# An arginine beside a nonpolar patch: a minibinder for a GntR-family regulator

An arginine stands on a loop of the target, offering a charged tip for salt bridges and an aliphatic stem for nonpolar contact. The target is a GntR-family DNA-binding transcriptional regulator from Desulfobulbales, and the binder is an 86-residue helical miniprotein. All structures and effects on binding come from computational prediction, not measurement.

Target: MATTKVVRKSLKDQVKKILIERIVEGTLVPGDRIKELQVAKELGTSQAPVREAIRCLETLGYIDHIPHVGAMVKNFNRRELEEAYQVREAVEVFAVAGLEETCDEEACAPLLAVLERCLTDMQTAVAQREIQLLTKADNRFHRAIVEFSGNTTMVSVWDSLKIQVQVVGTLVEAAMPLQTIYELHPPIVGALRQQRSRDAAALLTDHYRTIKTFWGRSD

Starting binder: SEEAARREAALDGIAIVRYFGQMGNPPLREIVRDYDRAAAADAEGETEEKERRRERRLAEALRRLEKSSRNPLQRKIVRRVLRLLQ

Predicted complex (target, then binder):
């Protein structure tokens, strides 16, 4: 029989995941207030696990507590987004580079299957201007690379970087065309398909360098 | 072509407003709903002039929201989209 403590911890974790997903997908944008009672009613739970989840997200930097207002989605400045992107790049490039020693064609096939599906979803999303599909496919693409490393510590670090809010940085702060967002990804998959993980790591570095060239443009 | 690039940028801008409006931003949702209603009304007799008129109306509504908004991110989203609609 599961203990009461285990069940409450599971509910907190589920609420936390849902709130992170809403922030990543833009349902909750930076500056939005998160109302504990409203969230609890919406999810069919008490306020306690919601409050606990919100405190976790405050510690992780997704949410600020504002006196007399309550919990609010953190509003990141451009410097903070750039810093988060730097660490995201380091983790992902390290993960891809590590595949050279461990990944032959057969071992990498599961990763390639996921990445190919992500490319298809991104291409469809751009053609249809479906930004929610684009952001979901983009996040899945990058997370899959880190997950495939088998290093759960790296996955935890990647998740903690608030990378989900970086979609706002790409769409709003960097002002990147949607087609450009898609086009940064196929070369990486092409290199991995040829078992050239070293080249894929360089192309992923170029992916992040290209994003940085868009930051701060006044046009 | 320059006109094709302009149209692609405008389509991106409309998609951005729709995304944030559909995902829990009520002022943007209302603006997008008005745009979509006008687009549906124009669909059978669509012309380049009608499309540009809808874009101008969208831009006018976004400019009004920019002036009244106290949310810094909402203002940034609006400014980004206005540049794409130019």
């Amino acid at each position: 029989m599961a203990t009461t403590k285990v069940v409450r911890k599971s509910l907190k974790d589920q609420v936390k995941k849902i709130l992170i997903e809403r922030i990543v997908e833009g349902t909750l944008v930076p500056g939005d207030r998160i109302k504990e009672l409203q969230v609890a009613k919406e999810l069919g739970t008490s306020q306690a696990p919601v409050r606990e989840a919100i405190r976790c997200l405050e510690t992780l930097g997704y949410i600020d507590h504002i006196p007399h207002v309550g919990a609010m989605v953190k509003n990141f400045n451009r410097r903070e987004l750039e810093e988060a992107y730097q660490v995201r790049e380091a983790v992902e490039v390290f993960a891809v580079a590590g595949l050279e020693e461990t990944c032959d064609e057969e071992a990498c096939a599961p990763l390639l299957a996921v990445l190919e599906r992500c490319l298809t979803d991104m291409q469809t999303a751009v053609a249809q201007r479906e930004i929610q599909l684009l952001t979901k496919a983009d996040n899945r693409f990058h997370r899959a690379i880190v997950e495939f490393s088998g290093n759960t510590t790296m996955v935890s670090v990647w998740d903690s970087l608030k990378i989900q809010v970086q979609v706002v940085g790409t769409l709003v702060e960097a002002a990147m065309p949607l087609q450009t967002i898609y086009e940064l990804h196929p070369p990486i998959v092409g290199a991995l398909r040829q078992q050239r993980s070293r080249d894929a790591a360089a192309l992923l570095t170029d992916h992040y360098r290209t994003i940085k060239t868009f930051w701060g443009r006044s046009d | 072509s320059e006109e094709a690039a302009r149209r692609e940028a405008a389509l991106d801008g409309i998609a951005i407003v729709r995304y944030f409006g559909q995902m829990g931003n009520p002022p943007l949702r209302e603006i997008v709903r008005d745009y979509d209603r006008a687009a549906a009304a124009d669909a059978e007799g669509e012309t380049e002039e009608k499309e540009r008129r809808r874009e101008r109306r969208l831009a006018e509504a976004l400019r009004r929201l920019e002036k009244s908004s106290r949310n810094p991110l909402q203002r940034k989203i609006v400014r980004r989209v206005l540049r794409l609609l130019q």

The binder's helix 1 meets that arginine, Arg129, and continues across the target's Ile131 and Val168, while helix 4 lies against the target's Val172 and Glu173. Each variant edits the binder and is compared with the reference, the best design up to that point.

## 1. Tyr19Trp + Phe20Val + Asn25Ile

With these edits in place, the binder is predicted to bind far worse. In helix 1, Tyr19 rests against the target's Ile131 and Gln132, and Phe20 covers its Val168 and Val172; Asn25, in a loop, has no lasting partner. The variant cannot be placed reliably on the target. Enlarging one ring while removing its neighbour probably spoils the fit.

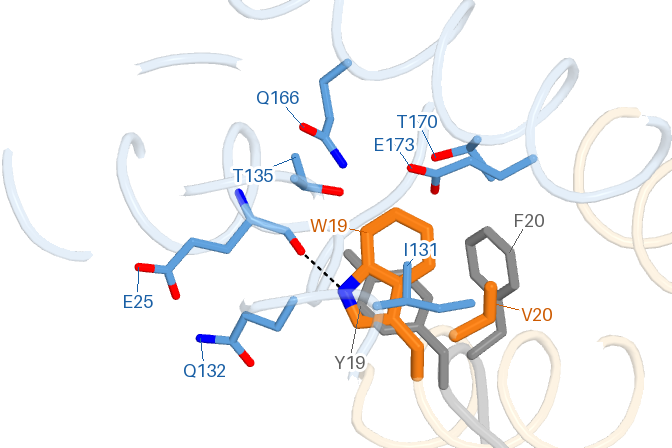
Tyr19Trp + Phe20Val near the target's Ile131 and Gln132, with old side chains gray, new ones orange and target residues blue. In every panel, a dashed line is a polar contact in that particular model; the text counts only contacts that most of the models share.

## 2. Tyr19Val + Arg80Ala + Arg83Lys

If tested, this variant is expected to fall far behind the reference. In helix 4, Arg80 hydrogen-bonds to the target backbone at Leu171 and Ala175, and Arg83 does so at Ser218. Alanine cannot replace such bonds, and valine lacks the reach of Tyr19. Either loss could explain why no dependable pose emerges.

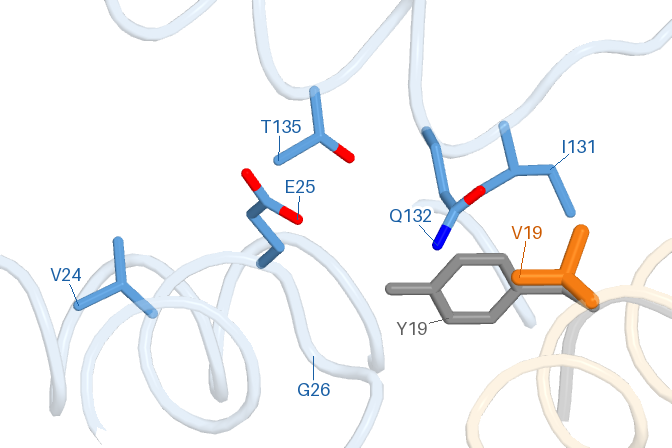
Tyr19Val near the target's Ile131 and Gln132.

## 3. Arg29Asp + Gln74Arg + Ile77Ala

Next to the reference, this variant is predicted to bind better. Positions 29 (helix 2) and 74 (helix 4) lack steady target contacts before and after. Ile77 only grazes the target's Val172, whereas Ala77 sits against it. The pose shifts: the binder's Ile16 gains contact with the target's Leu171, Tyr19 reaches the target's Val29, and Asn71 hydrogen-bonds to the target's Pro30 backbone.

A smaller side chain may let helix 4 settle closer, although no edit is isolated. All three are carried into the new reference.

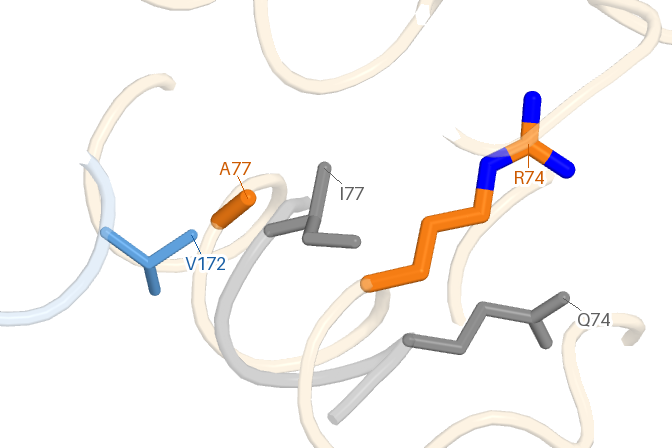
Ile77Ala + Gln74Arg, with the target's Val172.

## 4. Leu11Phe + Ala15Thr + Leu73Gln

Here predicted binding comes out much weaker than for the reference. In helix 1, Leu11 and Ala15 lie along the target's Arg129, with Ala15 also touching Ile131. Leu73, in helix 4, covers the target's Gly169 and Val172. The variant has no trustworthy pose, perhaps because added bulk crowds the arginine or a polar amide suits the nonpolar patch poorly.

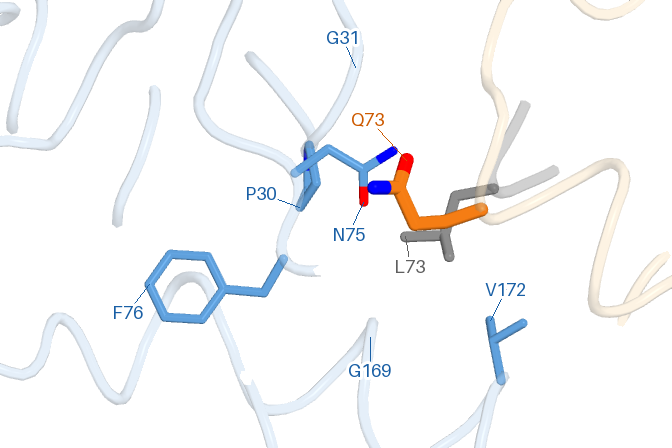
Leu73Gln laid onto the reference's pose, near the target's Pro30, Gly169 and Val172.

## 5. Leu11Ala + Ala15Phe + Arg83Lys

The prediction flags a possible large loss of affinity. Alanine withdraws most of the Leu11 surface from the target's Arg129, while phenylalanine needs far more room than Ala15 occupies beside Ile131. Lysine keeps the charge of Arg83 but may not reach the target's Ser218 backbone. No convincing complex is modelled, suggesting that bulk cannot simply be moved along helix 1.

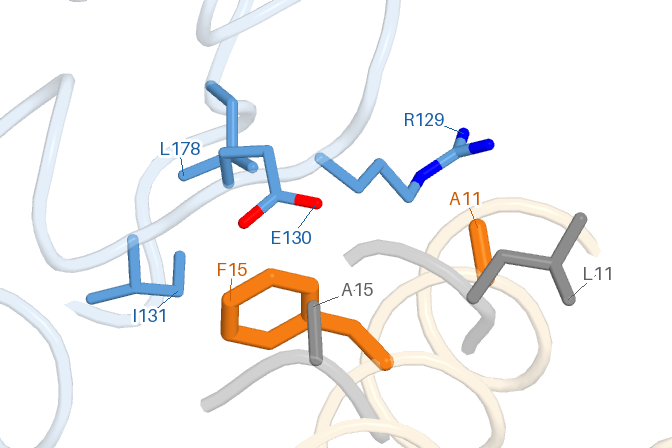
Ala15Phe + Leu11Ala laid onto the reference's pose, near the target's Arg129 and Ile131.

## 6. Tyr19Arg + Phe20Leu + Ala77Val

Should these edits be adopted, the target is expected to be held far more weakly. The binder's Tyr19 and Phe20 now both touch the target's Val29 and Val168, and Ala77 meets its Val172. The edits remove both rings, bring a charge to a largely nonpolar surface and enlarge position 77. Any of these could leave the pose as uncertain as it is.

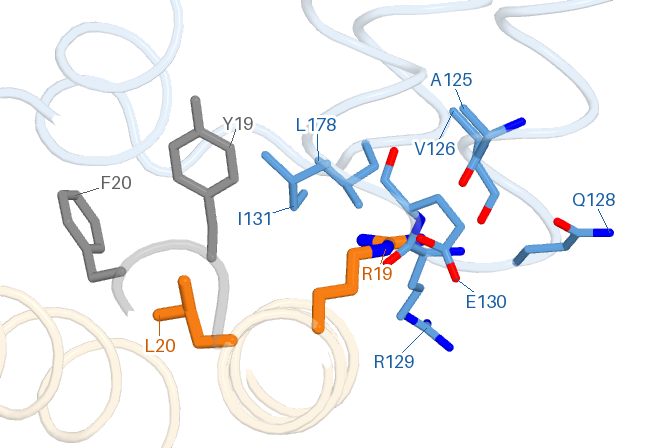
Tyr19Arg + Phe20Leu laid onto the reference's pose, with the target's Arg129, Glu130 and Ile131.

## 7. Tyr19Leu + Leu73Asp + Ala77Ser

So edited, the binder is predicted to bind far worse, with no reliable placement. Leu73 and Ala77 both contact the target's Val172, which cannot repay aspartate or serine for shedding water. Leucine at 19 stays nonpolar but probably cannot span the target's Val29, Ile131, Gln132 and Val168 as tyrosine does.

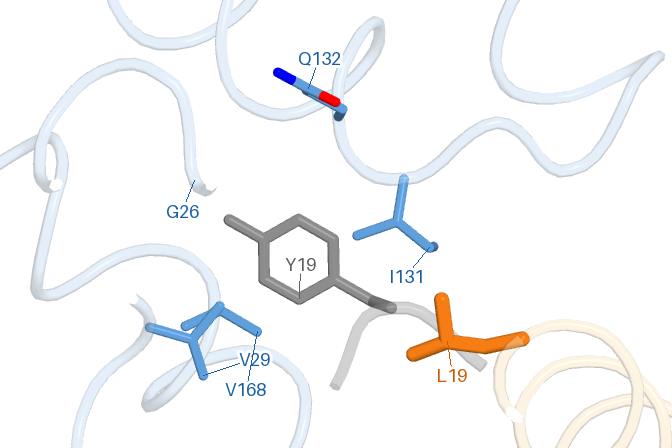
Tyr19Leu laid onto the reference's pose, among the target's Val29, Ile131, Gln132 and Val168.

## 8. Asp29Arg + Glu49Ala + Arg74Gln

In a test, this variant would be expected to trail the reference by a wide margin. None of these binder residues, including Glu49 in helix 3, steadily touches the target, so contacts do not explain why the pose becomes uncertain. Two edits undo changes from variant 3 while Ala77 stays, which cautions against crediting that alanine alone.

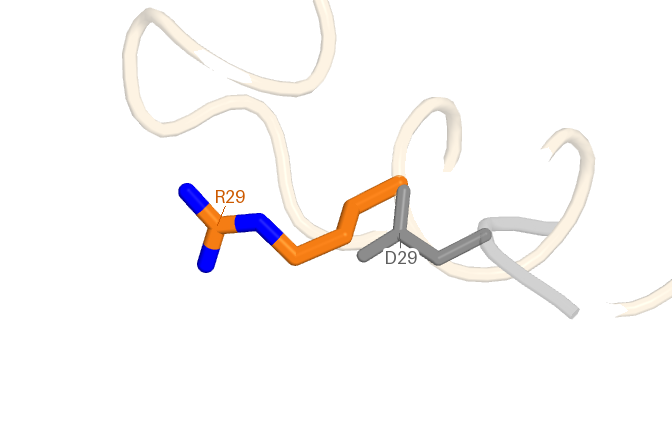
Asp29Arg laid onto the reference's pose, with no target residue close enough to draw.

## 9. Glu8Asp + Leu11Met + Ala77Ser

Beside the reference, this variant binds far worse in the prediction. Glu8, in helix 1, forms a salt bridge with the target's Arg129, and aspartate offers the same charge on a shorter arm. Methionine is more flexible than Leu11, and serine brings a hydroxyl toward the target's Val172. Modest as each change is, together they yield no credible pose.

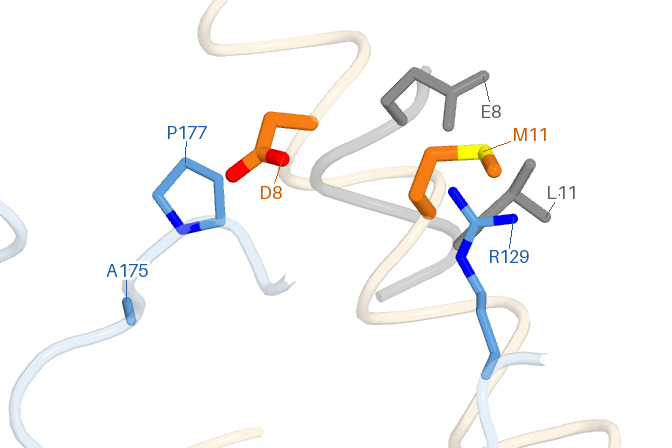
Glu8Asp + Leu11Met laid onto the reference's pose, near the target's Arg129 and Pro177.

## 10. Leu11Glu + Asp12Lys + Arg83His

With these edits, computed binding is much weaker than the reference's. Asp12, in helix 1, pairs with the target's Arg129 and hydrogen-bonds to its Leu178 backbone. Lysine probably repels the arginine, and glutamate at 11 trades nonpolar contact for charge. Histidine also shortens position 83. The variant finds no well-defined position on the target.

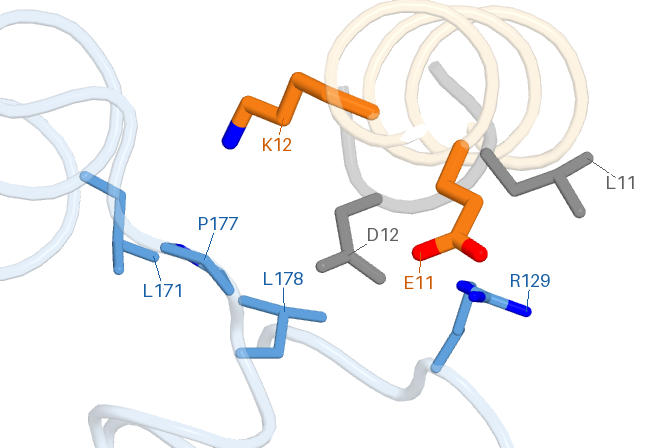
Asp12Lys + Leu11Glu laid onto the reference's pose, near the target's Arg129 and Leu178.

## 11. Glu8Leu + Phe20Leu + Lys76Glu

A large predicted drop in affinity marks this variant. Lys76, in helix 4, lies over the target's Val172 and forms a salt bridge with its Glu173, so glutamate would set acid against acid. Leucine at 8 cannot pair with the target's Arg129, and leucine at 20 offers less surface than phenylalanine. No pose is secure enough to separate these effects.

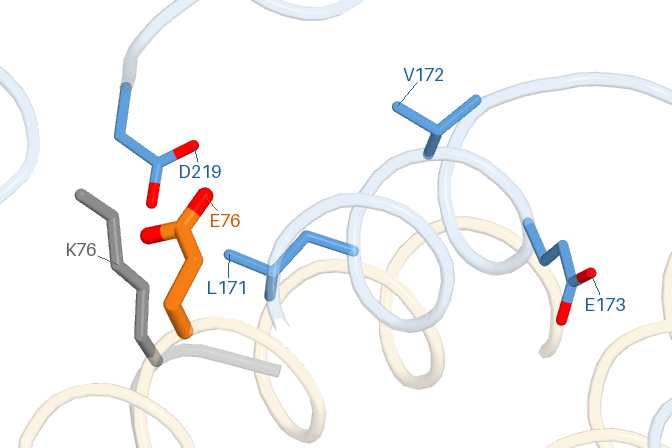
Lys76Glu near the target's Val172 and Glu173.

## 12. Leu11Tyr + Asp12Asn + Phe20Met

Were these edits adopted, the predicted hold on the target would be far weaker. Asparagine resembles Asp12 in shape but lacks the charge that pairs with the target's Arg129. Tyrosine adds bulk beside that arginine, and methionine replaces the flat ring covering the target's valines. The binding mode becomes unresolved, plausibly through losses of both charge and fit.

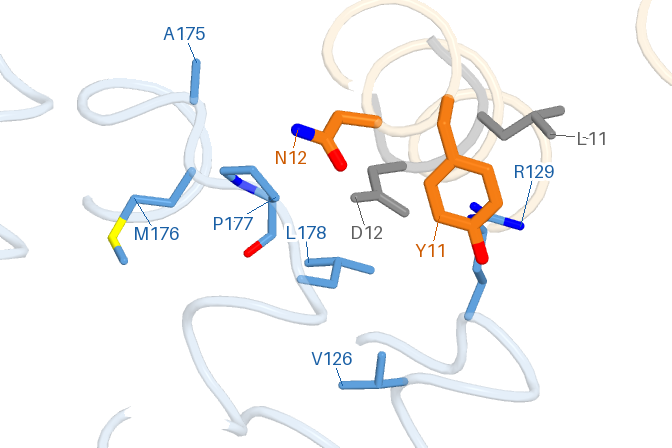
Asp12Asn + Leu11Tyr laid onto the reference's pose, near the target's Arg129 and Leu178.

## 13. Ala10Leu + Glu60Ile + Ala61Arg

With these edits in place, the binder is predicted to bind better. Positions 10 (helix 1), 60 and 61 (helix 3) have no steady target partner before or after. Elsewhere, the binder's Arg80 loses a hydrogen bond to the target's Ser218 and a salt bridge with its Asp219.

The contacts do not explain the gain, though the new side chains might steady the binder's own fold. All three edits pass into the reference.

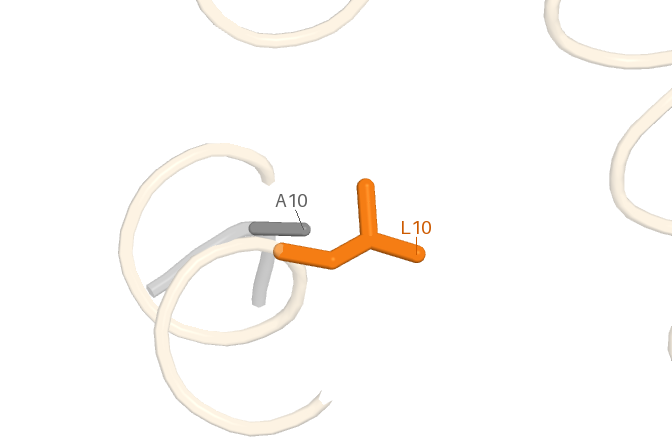
Ala10Leu, with no target residue close enough to draw.

## 14. Gly13Ala + Glu46Asp + Arg53Ala

If tested, this variant is expected to come out about level with the reference. The positions lie in helix 1, a loop and helix 3, and neither old nor new residues engage the target steadily. Alanine generally favors a helix more than glycine does, but no net benefit appears, and the edits are not kept.

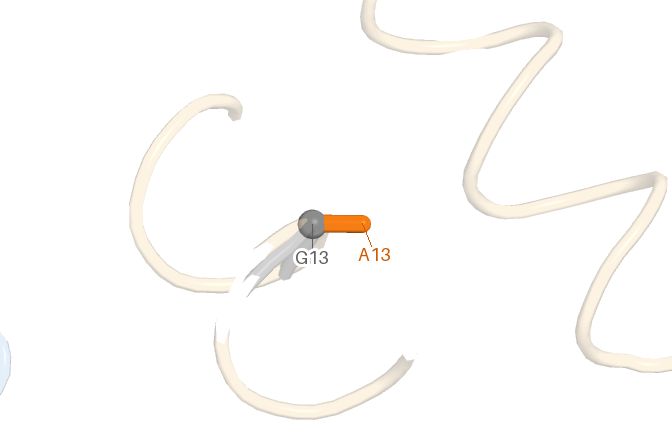
Gly13Ala, with no target residue within drawing range.

## 15. Leu10Ala + Gly13Ala + Arg74Lys

Next to the reference, this variant is predicted to bind far worse and lacks a reliable pose. The reference's Arg74 now forms a salt bridge with the target's Asp32, which the shorter lysine may not reproduce. Positions 10 and 13 have no steady target contact. Since Gly13Ala was tolerated in variant 14, the other edits are the likelier causes.

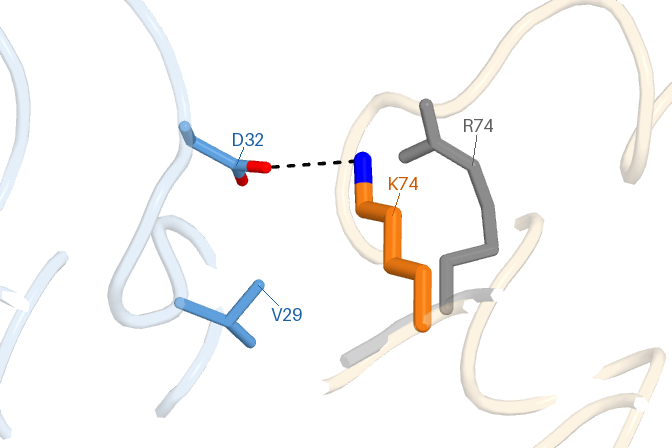
Arg74Lys near the target's Val29 and Asp32.

## 16. Leu11Trp + Asp12Val + Arg18Glu

Modelled binding comes out much weaker than for the reference, and the pose is indeterminate. All three helix 1 residues border the target's Arg129, though Arg18 only brushes it. Valine can make neither the salt bridge of Asp12 nor its side-chain hydrogen bond, and tryptophan may crowd the site. An acid at 18 does not appear to compensate.

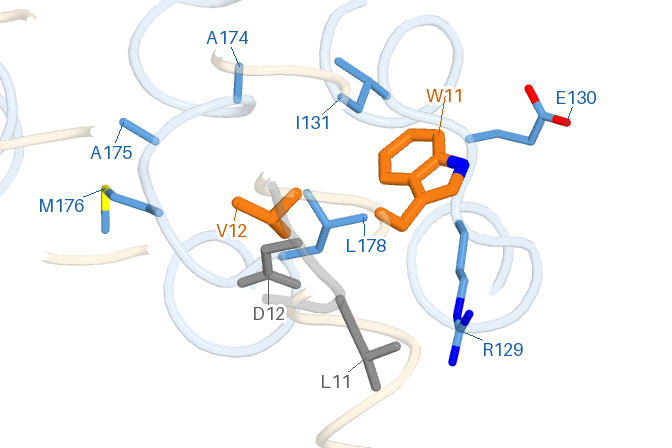
Asp12Val + Leu11Trp laid onto the reference's pose, near the target's Arg129 and Leu178.

## 17. Leu10Ala + Val17Leu + Arg37Glu

The prediction flags a possible large affinity loss, with no dependable pose. Leu10 and Val17 (helix 1) and Arg37 (helix 2) have no steady target contacts that would explain it. Leu10Ala recurs from variant 15, hinting that leucine supports this version of the fold, although earlier references were modelled on the target with alanine there.

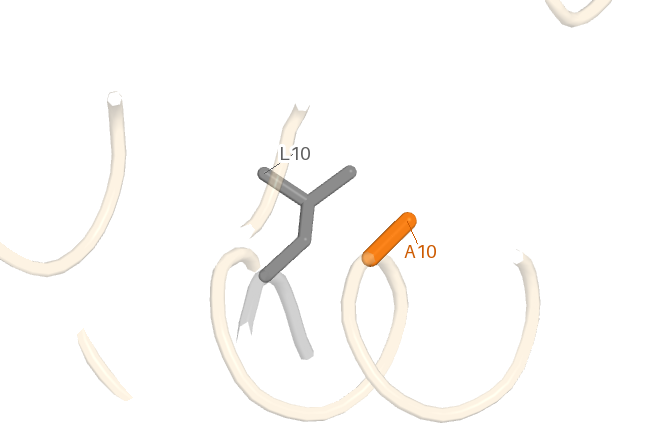
Leu10Ala, with no target residue near enough to draw.

## What the target asks of a binder

The best design is variant 13, predicted to bind far better than the start and in a confidently modelled pose. It carries Ala10Leu + Arg29Asp + Glu60Ile + Ala61Arg + Gln74Arg + Ile77Ala.

Final binder: SEEAARREALLDGIAIVRYFGQMGNPPLDEIVRDYDRAAAADAEGETEEKERRRERRLAIRLRRLEKSSRNPLRRKAVRRVLRLLQ

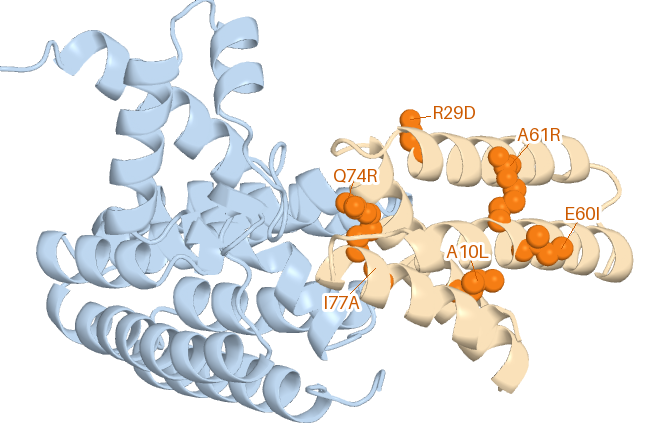
The final complex, with the target pale blue, the binder pale orange and side chains that differ from the start as orange spheres.

Because edits came in groups, preferences at single positions are inferences. Around the target's Arg129, the predictions favor the binder's acids, Glu8 and Asp12, with a medium nonpolar Leu11 and a small Ala15 alongside. For the target's patch of Val29, Ile131, Val168, Leu171 and Val172, they favor Ile16, the aromatic pair Tyr19 and Phe20, and Leu73, with alanine at 77 perhaps leaving room for a close approach.

At the rim, the favored design pairs Lys76 with the target's Glu173 and Arg74 with its Asp32, while Asn71 hydrogen-bonds to the target's Pro30 and Asp32. The predictions disfavor removing or reversing the paired charges, resizing the residues beside the target's Arg129, replacing the aromatic pair, and putting polar groups against its Val172. They also favor care away from the interface, where edits accompany both gains and large losses in predicted binding.